Substitutions in a nanobody against the PPIase domain of trigger factor

The starting design was a 120-residue nanobody set against the FKBP-type PPIase domain of Mesorhizobium japonicum trigger factor. However plausible they appear, the structures and binding effects described here were only computed, never measured.

Target sequence: GDRVSIDYVGKIDGEAFAGGAGTDQLLVLGSKEFIPGFEDQLIGTKAGDEKQVTVTFPENYQAAHLAGKEATFDVTVKEVSKPGEL

Starting nanobody: QVQLQESGGGLVQPGGSLRLSCAASGSTDRINVMGWYRQDPGKGRELVALIDRNGNTDYAGSVKGRFTISRDNAKNTVYLEMSSLKPEDTAVYYCNAIKMIIGYVADEFWGQGTQVTVSS

Structure prediction before any mutation:
């Protein structure tokens, strides 16, 4: 999968929450290292794209204040790299 | 990985104040969320306050208006200013750090805890 660098701002019920915002977050699309549905919504994006990503945290999530909650992230894609590019 | 060192706990009278500190060391470059939980003997651990790298905060309702969380990103240190302390605030306070909140598994770390006792 492609490697992407993103900025994101997440909200639950329209309110920002601790840990919901990040900058320069690297993702490998298809890695399954991220909450379900997050990576899938970024497939096919290009540098400069802005995308709204909606996910639900698993019910048994370790950060209990987020478990089972639906969050919406406004994502800015900053860079996209193909596998094996350096 | 990440080691968390708490300080600032102790015995105070009702109405008093304490300042807790927690410094993170080790692989700290991606710590997103830091904060505090507390636990009474025989009870579950409860959220007190969280703060992320951007300054967004969450507080438990029972401490809102009395406790203030703050963070020094350059030092990877989180602080809890506790005021108007009540006997109900007596607990072991644990520092918590989370590297990646959007990860499938939240990458969490915990300190050893510091005792806060509010008693006449």
């Amino acid at each position: 999968g492609d490697r992407v660098s993103i900025d994101y701002v997440g909200k639950i019920d329209g309110e920002a929450f601790a840990g919901g915002a990040g900058t320069d977050q690297l993702l490998v699309l298809g890695s399954k290292e991220f909450i379900p549905g997050f990576e899938d919504q970024l497939i096919g994006t290009k540098a400069g794209d802005e995308k709204q990503v909606t996910v639900t945290f698993p019910e048994n999530y370790q950060a209990a204040h987020l478990a089972g909650k639906e969050a919406t992230f406004d994502v800015t894609v900053k860079e996209v790299s193909k596998p094996g590019e350096l | 990985q990440v080691q968390l060192q708490e300080s600032g706990g102790g015995l105070v009278q009702p109405g008093g104040s304490l300042r807790l500190s927690c410094a993170a060391s080790g692989s700290t470059d991606r710590i997103n969320v830091m904060g505090w939980y507390r636990q009474d003997p025989g009870k579950g651990r409860e959220l007190v306050a969280l703060i992320d790298r951007n300054g967004n905060t969450d507080y438990a309702g029972s401490v809102k208006g009395r406790f203030t969380i703050s963070r020094d990103n350059a030092k990877n240190t989180v602080y809890l200013e506790m005021s108007s302390l009540k006997p109900e605030d007596t607990a072991v306070y644990y520092c918590n750090a989370i590297k990646m909140i959007i990860g499938y598994v939240a990458d969490e770390f915990w300190g050893q805890g510091t005792q806060v006792t509010v008693s006449s």

Residues are numbered sequentially along each chain, and substitutions always refer to the binder. CDR3 supplied most of the interface, placing I102 among the target aromatics Y8, F34, F38 and F73 and making backbone hydrogen bonds to target E33, I35 and Y61. CDR1 and CDR2 met the target's A18 and G19 loop, and binder L50 rested on target H65.

Given G103L and A106G in CDR3, the first mutant was expected to equal the starting design in binding. L103 kept the backbone hydrogen bond to target Y61 and reached target F34, but binder Y104 lost target F34 and P36, perhaps cancelling the gain. Position 106 stayed peripheral.

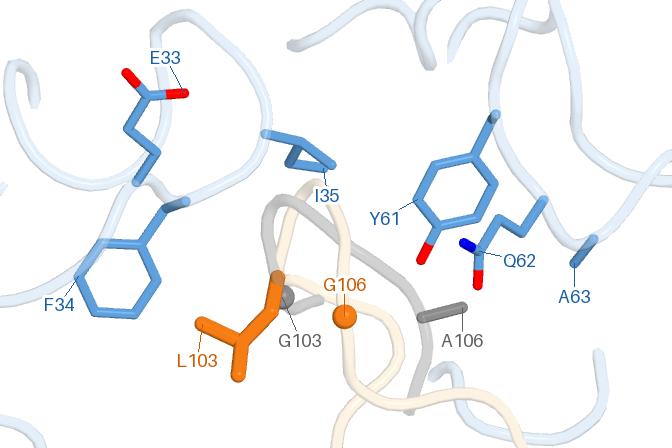
G103L and A106G near target F34, Y61 and Q62, with old side chains gray, new ones orange and target residues blue. These views use one predicted model apiece and draw its polar contacts as dashes; the text follows the consensus of the predictions, so the two can differ.

For N32Y, V105E and A106Q together, predicted binding was weaker than that of the running best. N32 had hydrogen-bonded to the backbone of target G19, while the other two only grazed the target. No reliable pose emerged, leaving the cause unclear.

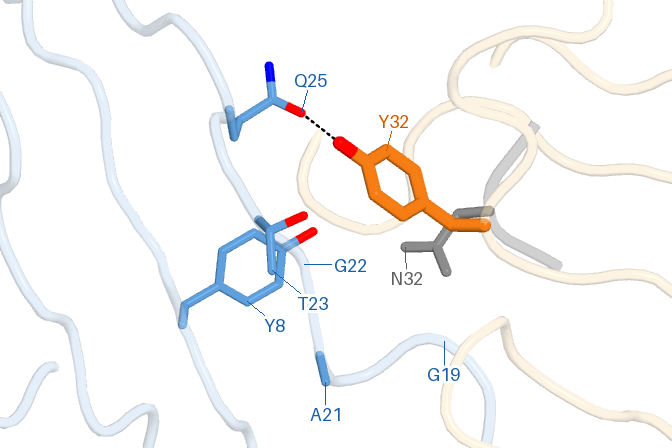
N32Y near target G19, T23 and Q25.

For the binder carrying G103P and Y104H, modelled association was on par with the running best. Proline packed against target F34 and F38, and H104 took over the hydrogen bond to target Y61. The backbone bond to target E33 and some contacts with target G19 disappeared, suggesting an even trade.

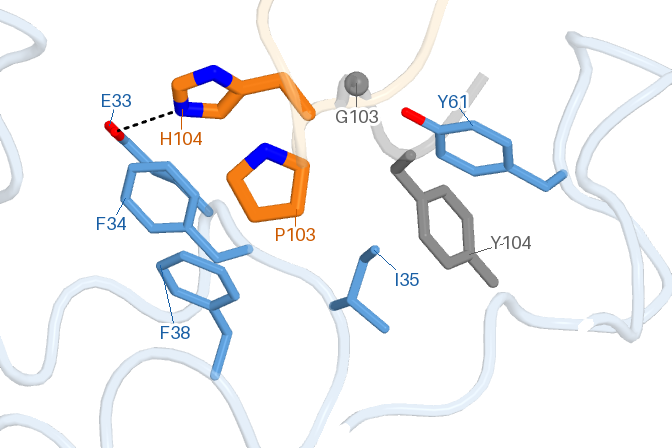
G103P and Y104H near target E33, F34 and Y61, with the old binder laid onto the new pose.

V33L in CDR1 and D58F in CDR2 made predicted binding stronger. Leucine settled on target A18 and G19, which valine had hardly reached. Phenylalanine gave up aspartate's hydrogen bond to the target A18 backbone and lay against target H65, while binder Y37 gained a bond to target Q62. Better nonpolar coverage probably helped, and both substitutions were carried forward.

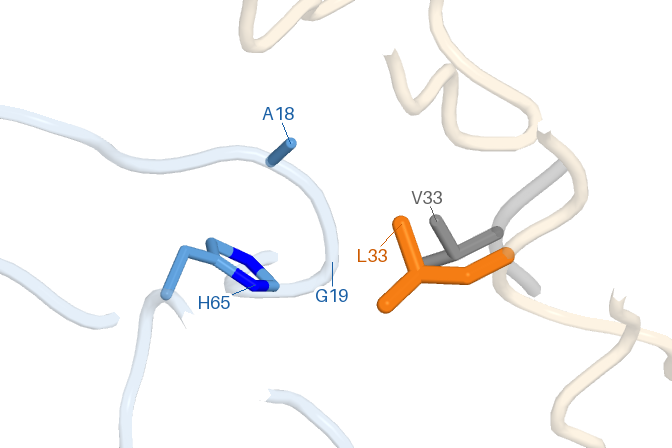
V33L beside target A18, G19 and H65.

With K99E, I102L and V105I in CDR3, binding was expected to decrease relative to the running best. L102 reproduced isoleucine's contacts, and the other two positions contributed little before or after. Any explanation may lie elsewhere, since binder R30 and Y37 lost their hydrogen bonds to the target backbone.

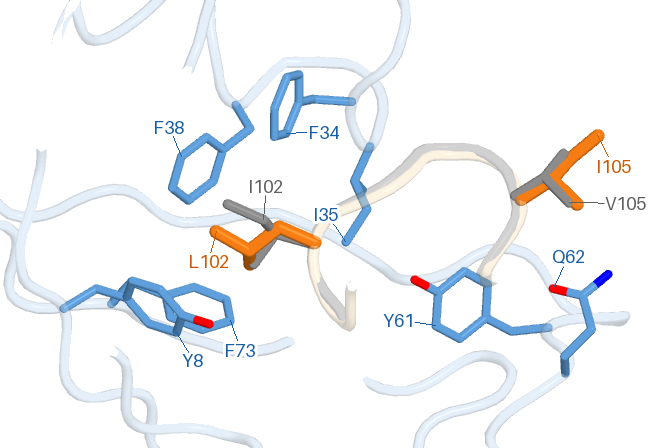
I102L and V105I near target Y8, F34, F38 and Q62.

Given L33Y, I102L and V105A, the mutant was expected to fall far short of the running best. It could not be placed with confidence. Tyrosine may have been too bulky where leucine had fitted against target A18 and G19, although its effect was not isolated.

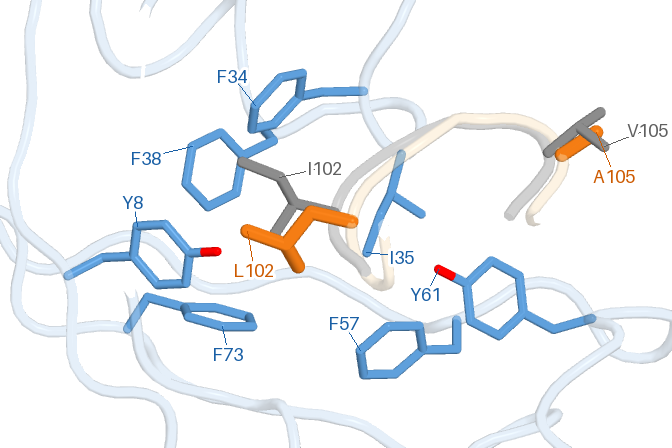
I102L and V105A near target Y8, F34, F38 and Y61.

When N32Y, N56I and A106L were assessed, predicted binding matched the running best. Y32 traded target G19 for hydrogen bonds to target T23 and Q25, I56 covered target A16 through A18, and L106 reached target A63 but lost a backbone bond to target Q62. Binder I98 and I101 each lost a contact, possibly offsetting the gains.

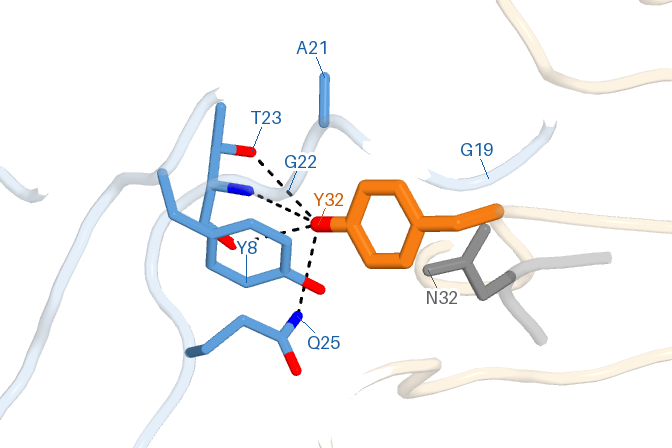
N32Y near target G22, T23 and Q25.

For the binder carrying I102L, Y104M and A106K, modelled association was favored over the running best. The pose shifted, and L102 added target I6 and L27 to its aromatic contacts, its backbone now bonding to target Y8 instead of I35. M104 lay along target E33, F34 and I35, giving up tyrosine's backbone bond, while K106 left target Y61 and Q62 to bond with the target E33 backbone. Fuller occupation of the hydrophobic pocket may have outweighed hydrogen bonds lost by binder R30 and N32. All three were kept, though leucine's earlier showing suggested that its value depended on its neighbors.

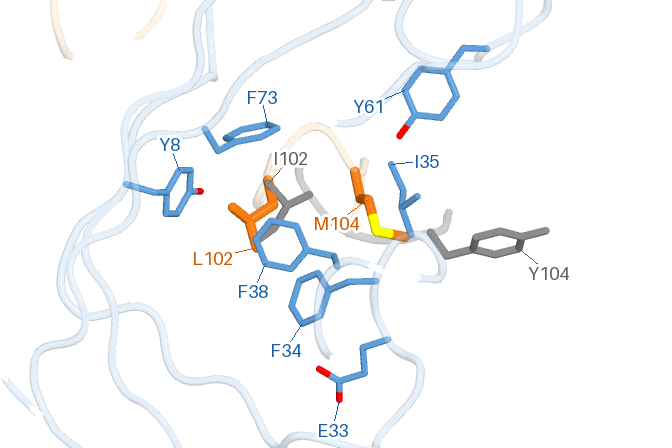
I102L and Y104M among target Y8, E33, F34 and F38.

L33Q and V105S made predicted binding much weaker, with no dependable pose. Both put polar groups where nonpolar side chains had packed, L33 on target A18 and G19 and V105 on target Q62. Such groups are costly to bury without hydrogen-bond partners, which may explain the decline.

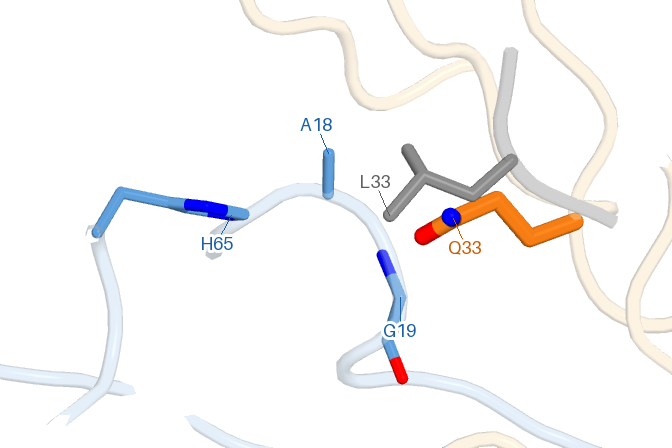
L33Q beside target A18, G19 and H65.

Once N56H, L102V and G103R were introduced, binding was expected to drop sharply. In a shifted pose, the shorter valine no longer reached target I6, L27 or F34. R103 formed a salt bridge with target E33 and H56 touched target A16, but these apparently could not compensate for a less well filled pocket.

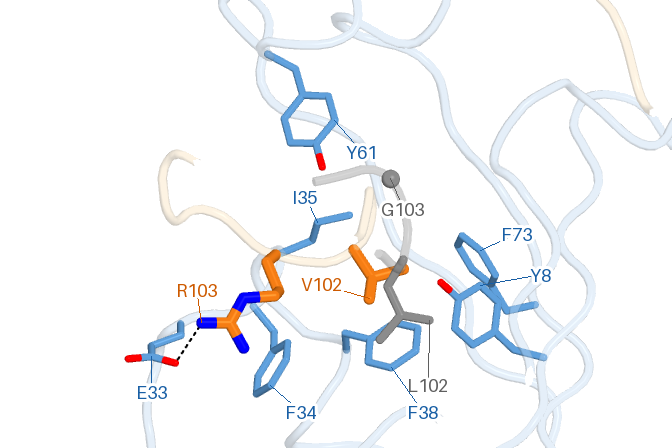
L102V and G103R near target Y8, E33, F34 and F38.

Given F58Y, K99E and V105I, the mutant was expected to surpass the running best. Y58 stayed on target H65, position 99 still made no stable contact, and I105 extended valine's packing from target Q62 to A63. K106 loosened its hold on target E33 and F34, so the contacts explained the gain only partly. All three were carried forward, including two that had accompanied a decline in the earlier pose.

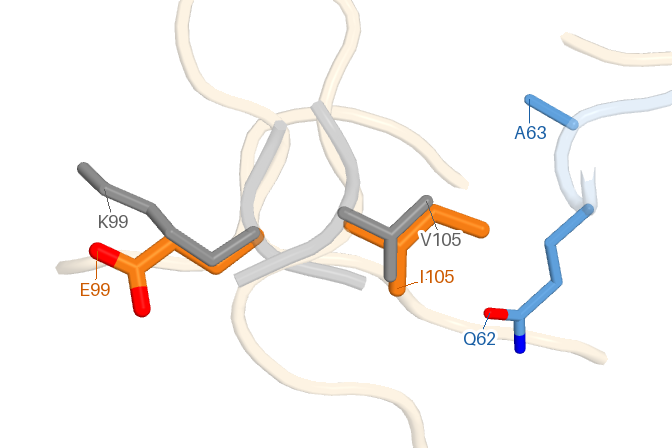
V105I and K99E, with target Q62 and A63.

For I101F, I105L and K106Y, predicted binding was far weaker than that of the running best. F101 added target Y8 to its contact with target Q25, but L105 exchanged packing on target Q62 and A63 for a backbone bond to target Y61, and binder L102 lost target L27. Position 106 remained marginal. The larger ring at 101 may have disturbed the loop's seating.

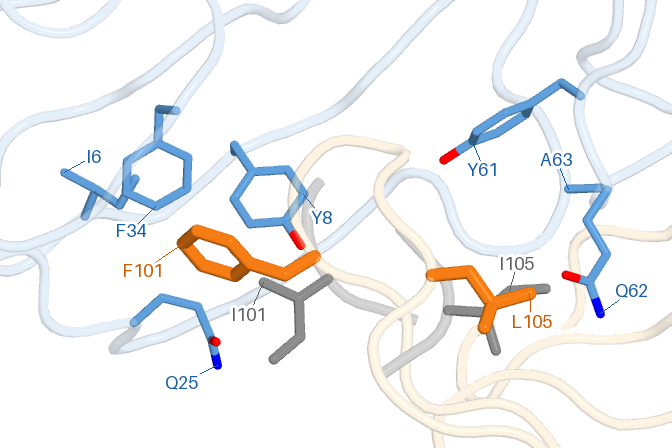
I101F and I105L near target Y8, Q25, Y61 and Q62.

For the binder carrying L33I, I101A and E108R, modelled association was strongly disfavored. I33 preserved leucine's contacts, although binder D52 lost its packing on target G19, and position 108 still only brushed target Q62. Alanine was too short to pack against target Q25, a plausible source of the loss.

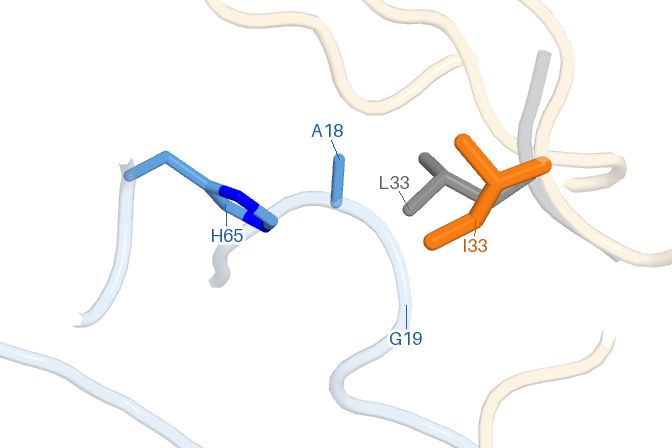
L33I beside target A18, G19 and H65.

T57K and G103R made predicted binding much weaker. Position 57 remained at the fringe, near target A18. Arginine again paired with target E33, and again the pose shifted, pulling binder M100 off target G19 and L66. The recurrence suggested that arginine here cost more in fit than its salt bridge returned.

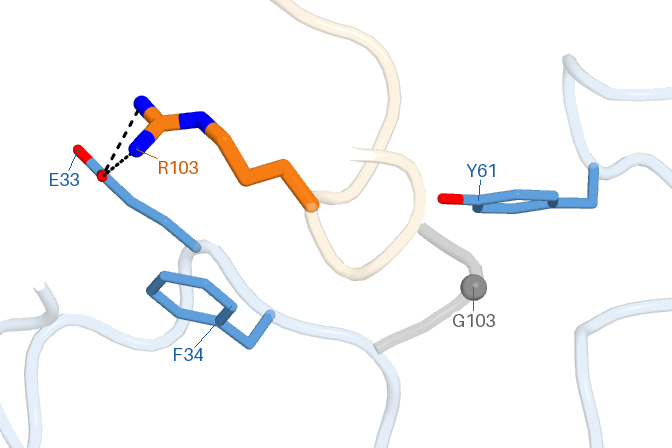
G103R near target E33, F34 and Y61, with the old binder laid onto the new pose.

With N56V and Y58N in CDR2, binding was expected to decrease. V56 packed along target A16 through A18, and N58 bonded to the target A18 backbone while still touching target H65. However, binder L102 lost target L27 and F34 while gaining I6, and the small amide probably covered the histidine less well than a ring.

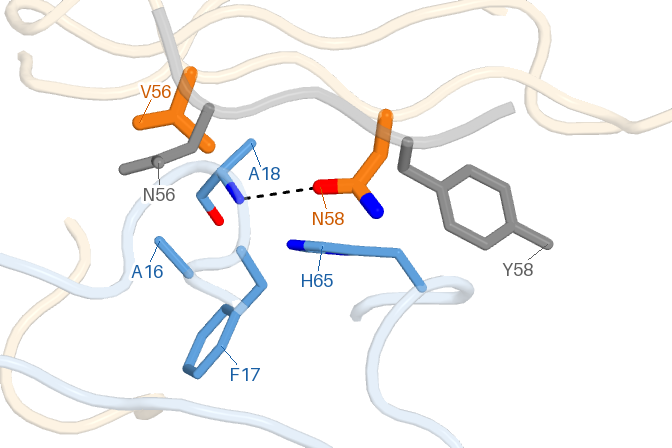
N56V and Y58N near target A16, F17, A18 and H65.

Given D52E and Y58H, the mutant was expected to fall well short of the running best. The longer glutamate lost aspartate's packing and its hydrogen bond to the target G19 backbone, and H58 left target H65. Retaining the charge at 52 and a ring at 58 was apparently not enough without the right geometry.

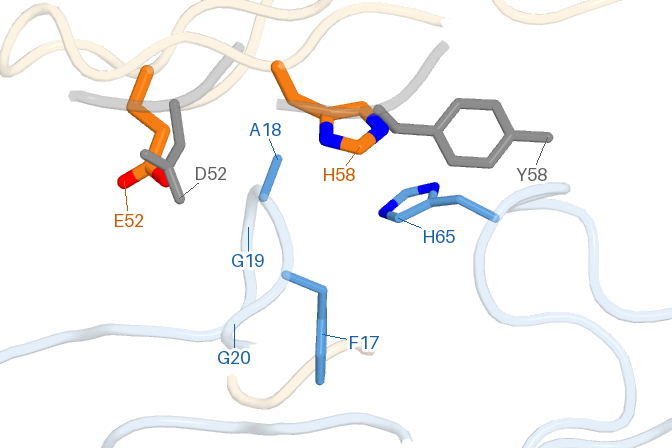
D52E and Y58H near target A18, G19 and H65.

When N32Q, D52Q and L102N were assessed, predicted binding was far weaker, and no trustworthy pose was found. N32 had by then become peripheral, but the others replaced the aspartate bonded to target G19 and the leucine in the hydrophobic pocket. An amide would be expected to suit that pocket poorly.

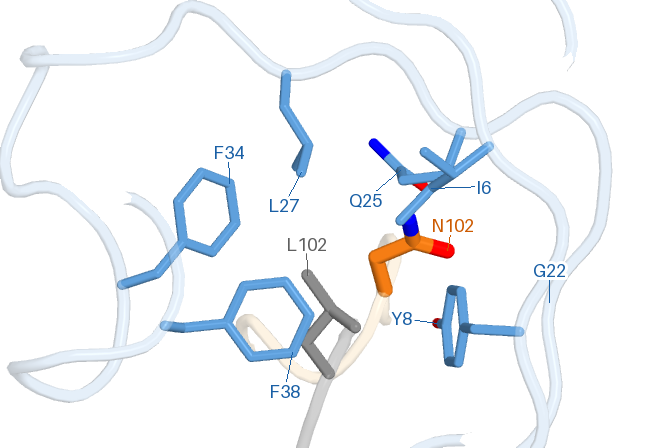
L102N near target Y8, L27, F34 and F38, with the mutant laid onto the earlier design's pose.

The best design overall was the one completed by F58Y, K99E and V105I. It differed from the start by V33L, D58Y, K99E, I102L, Y104M, V105I and A106K, had a confidently modelled interface, and was predicted to bind far better.

Final nanobody: QVQLQESGGGLVQPGGSLRLSCAASGSTDRINLMGWYRQDPGKGRELVALIDRNGNTYYAGSVKGRFTISRDNAKNTVYLEMSSLKPEDTAVYYCNAIEMILGMIKDEFWGQGTQVTVSS

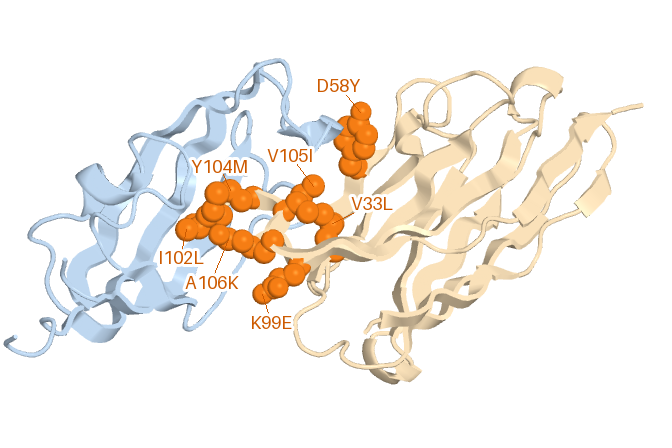
The final complex, with the target pale blue, the binder pale orange and side chains that differ from the start as orange spheres.

For this target, the predictions favored a CDR3 that filled the pocket of target Y8, L27, F34, F38 and F73 with leucine at 102. Around it they favored methionines at 100 and 104, isoleucine at 101 against target Q25, glycine at 103 bonded to target Y61, and isoleucine at 105 over target Q62 and A63. A second patch called for leucine at 33 and aspartate at 52 against target A18 and G19, with tyrosine or phenylalanine at 58 joining binder L47 and L50 on target H65.

Although substitutions were always tested in groups, the predictions argued against smaller or polar residues at 102, arginine at 103, resizing 101, lengthening 52, and bulky or polar residues at 33. Well-fitted nonpolar packing generally fared better than added salt bridges or hydrogen bonds.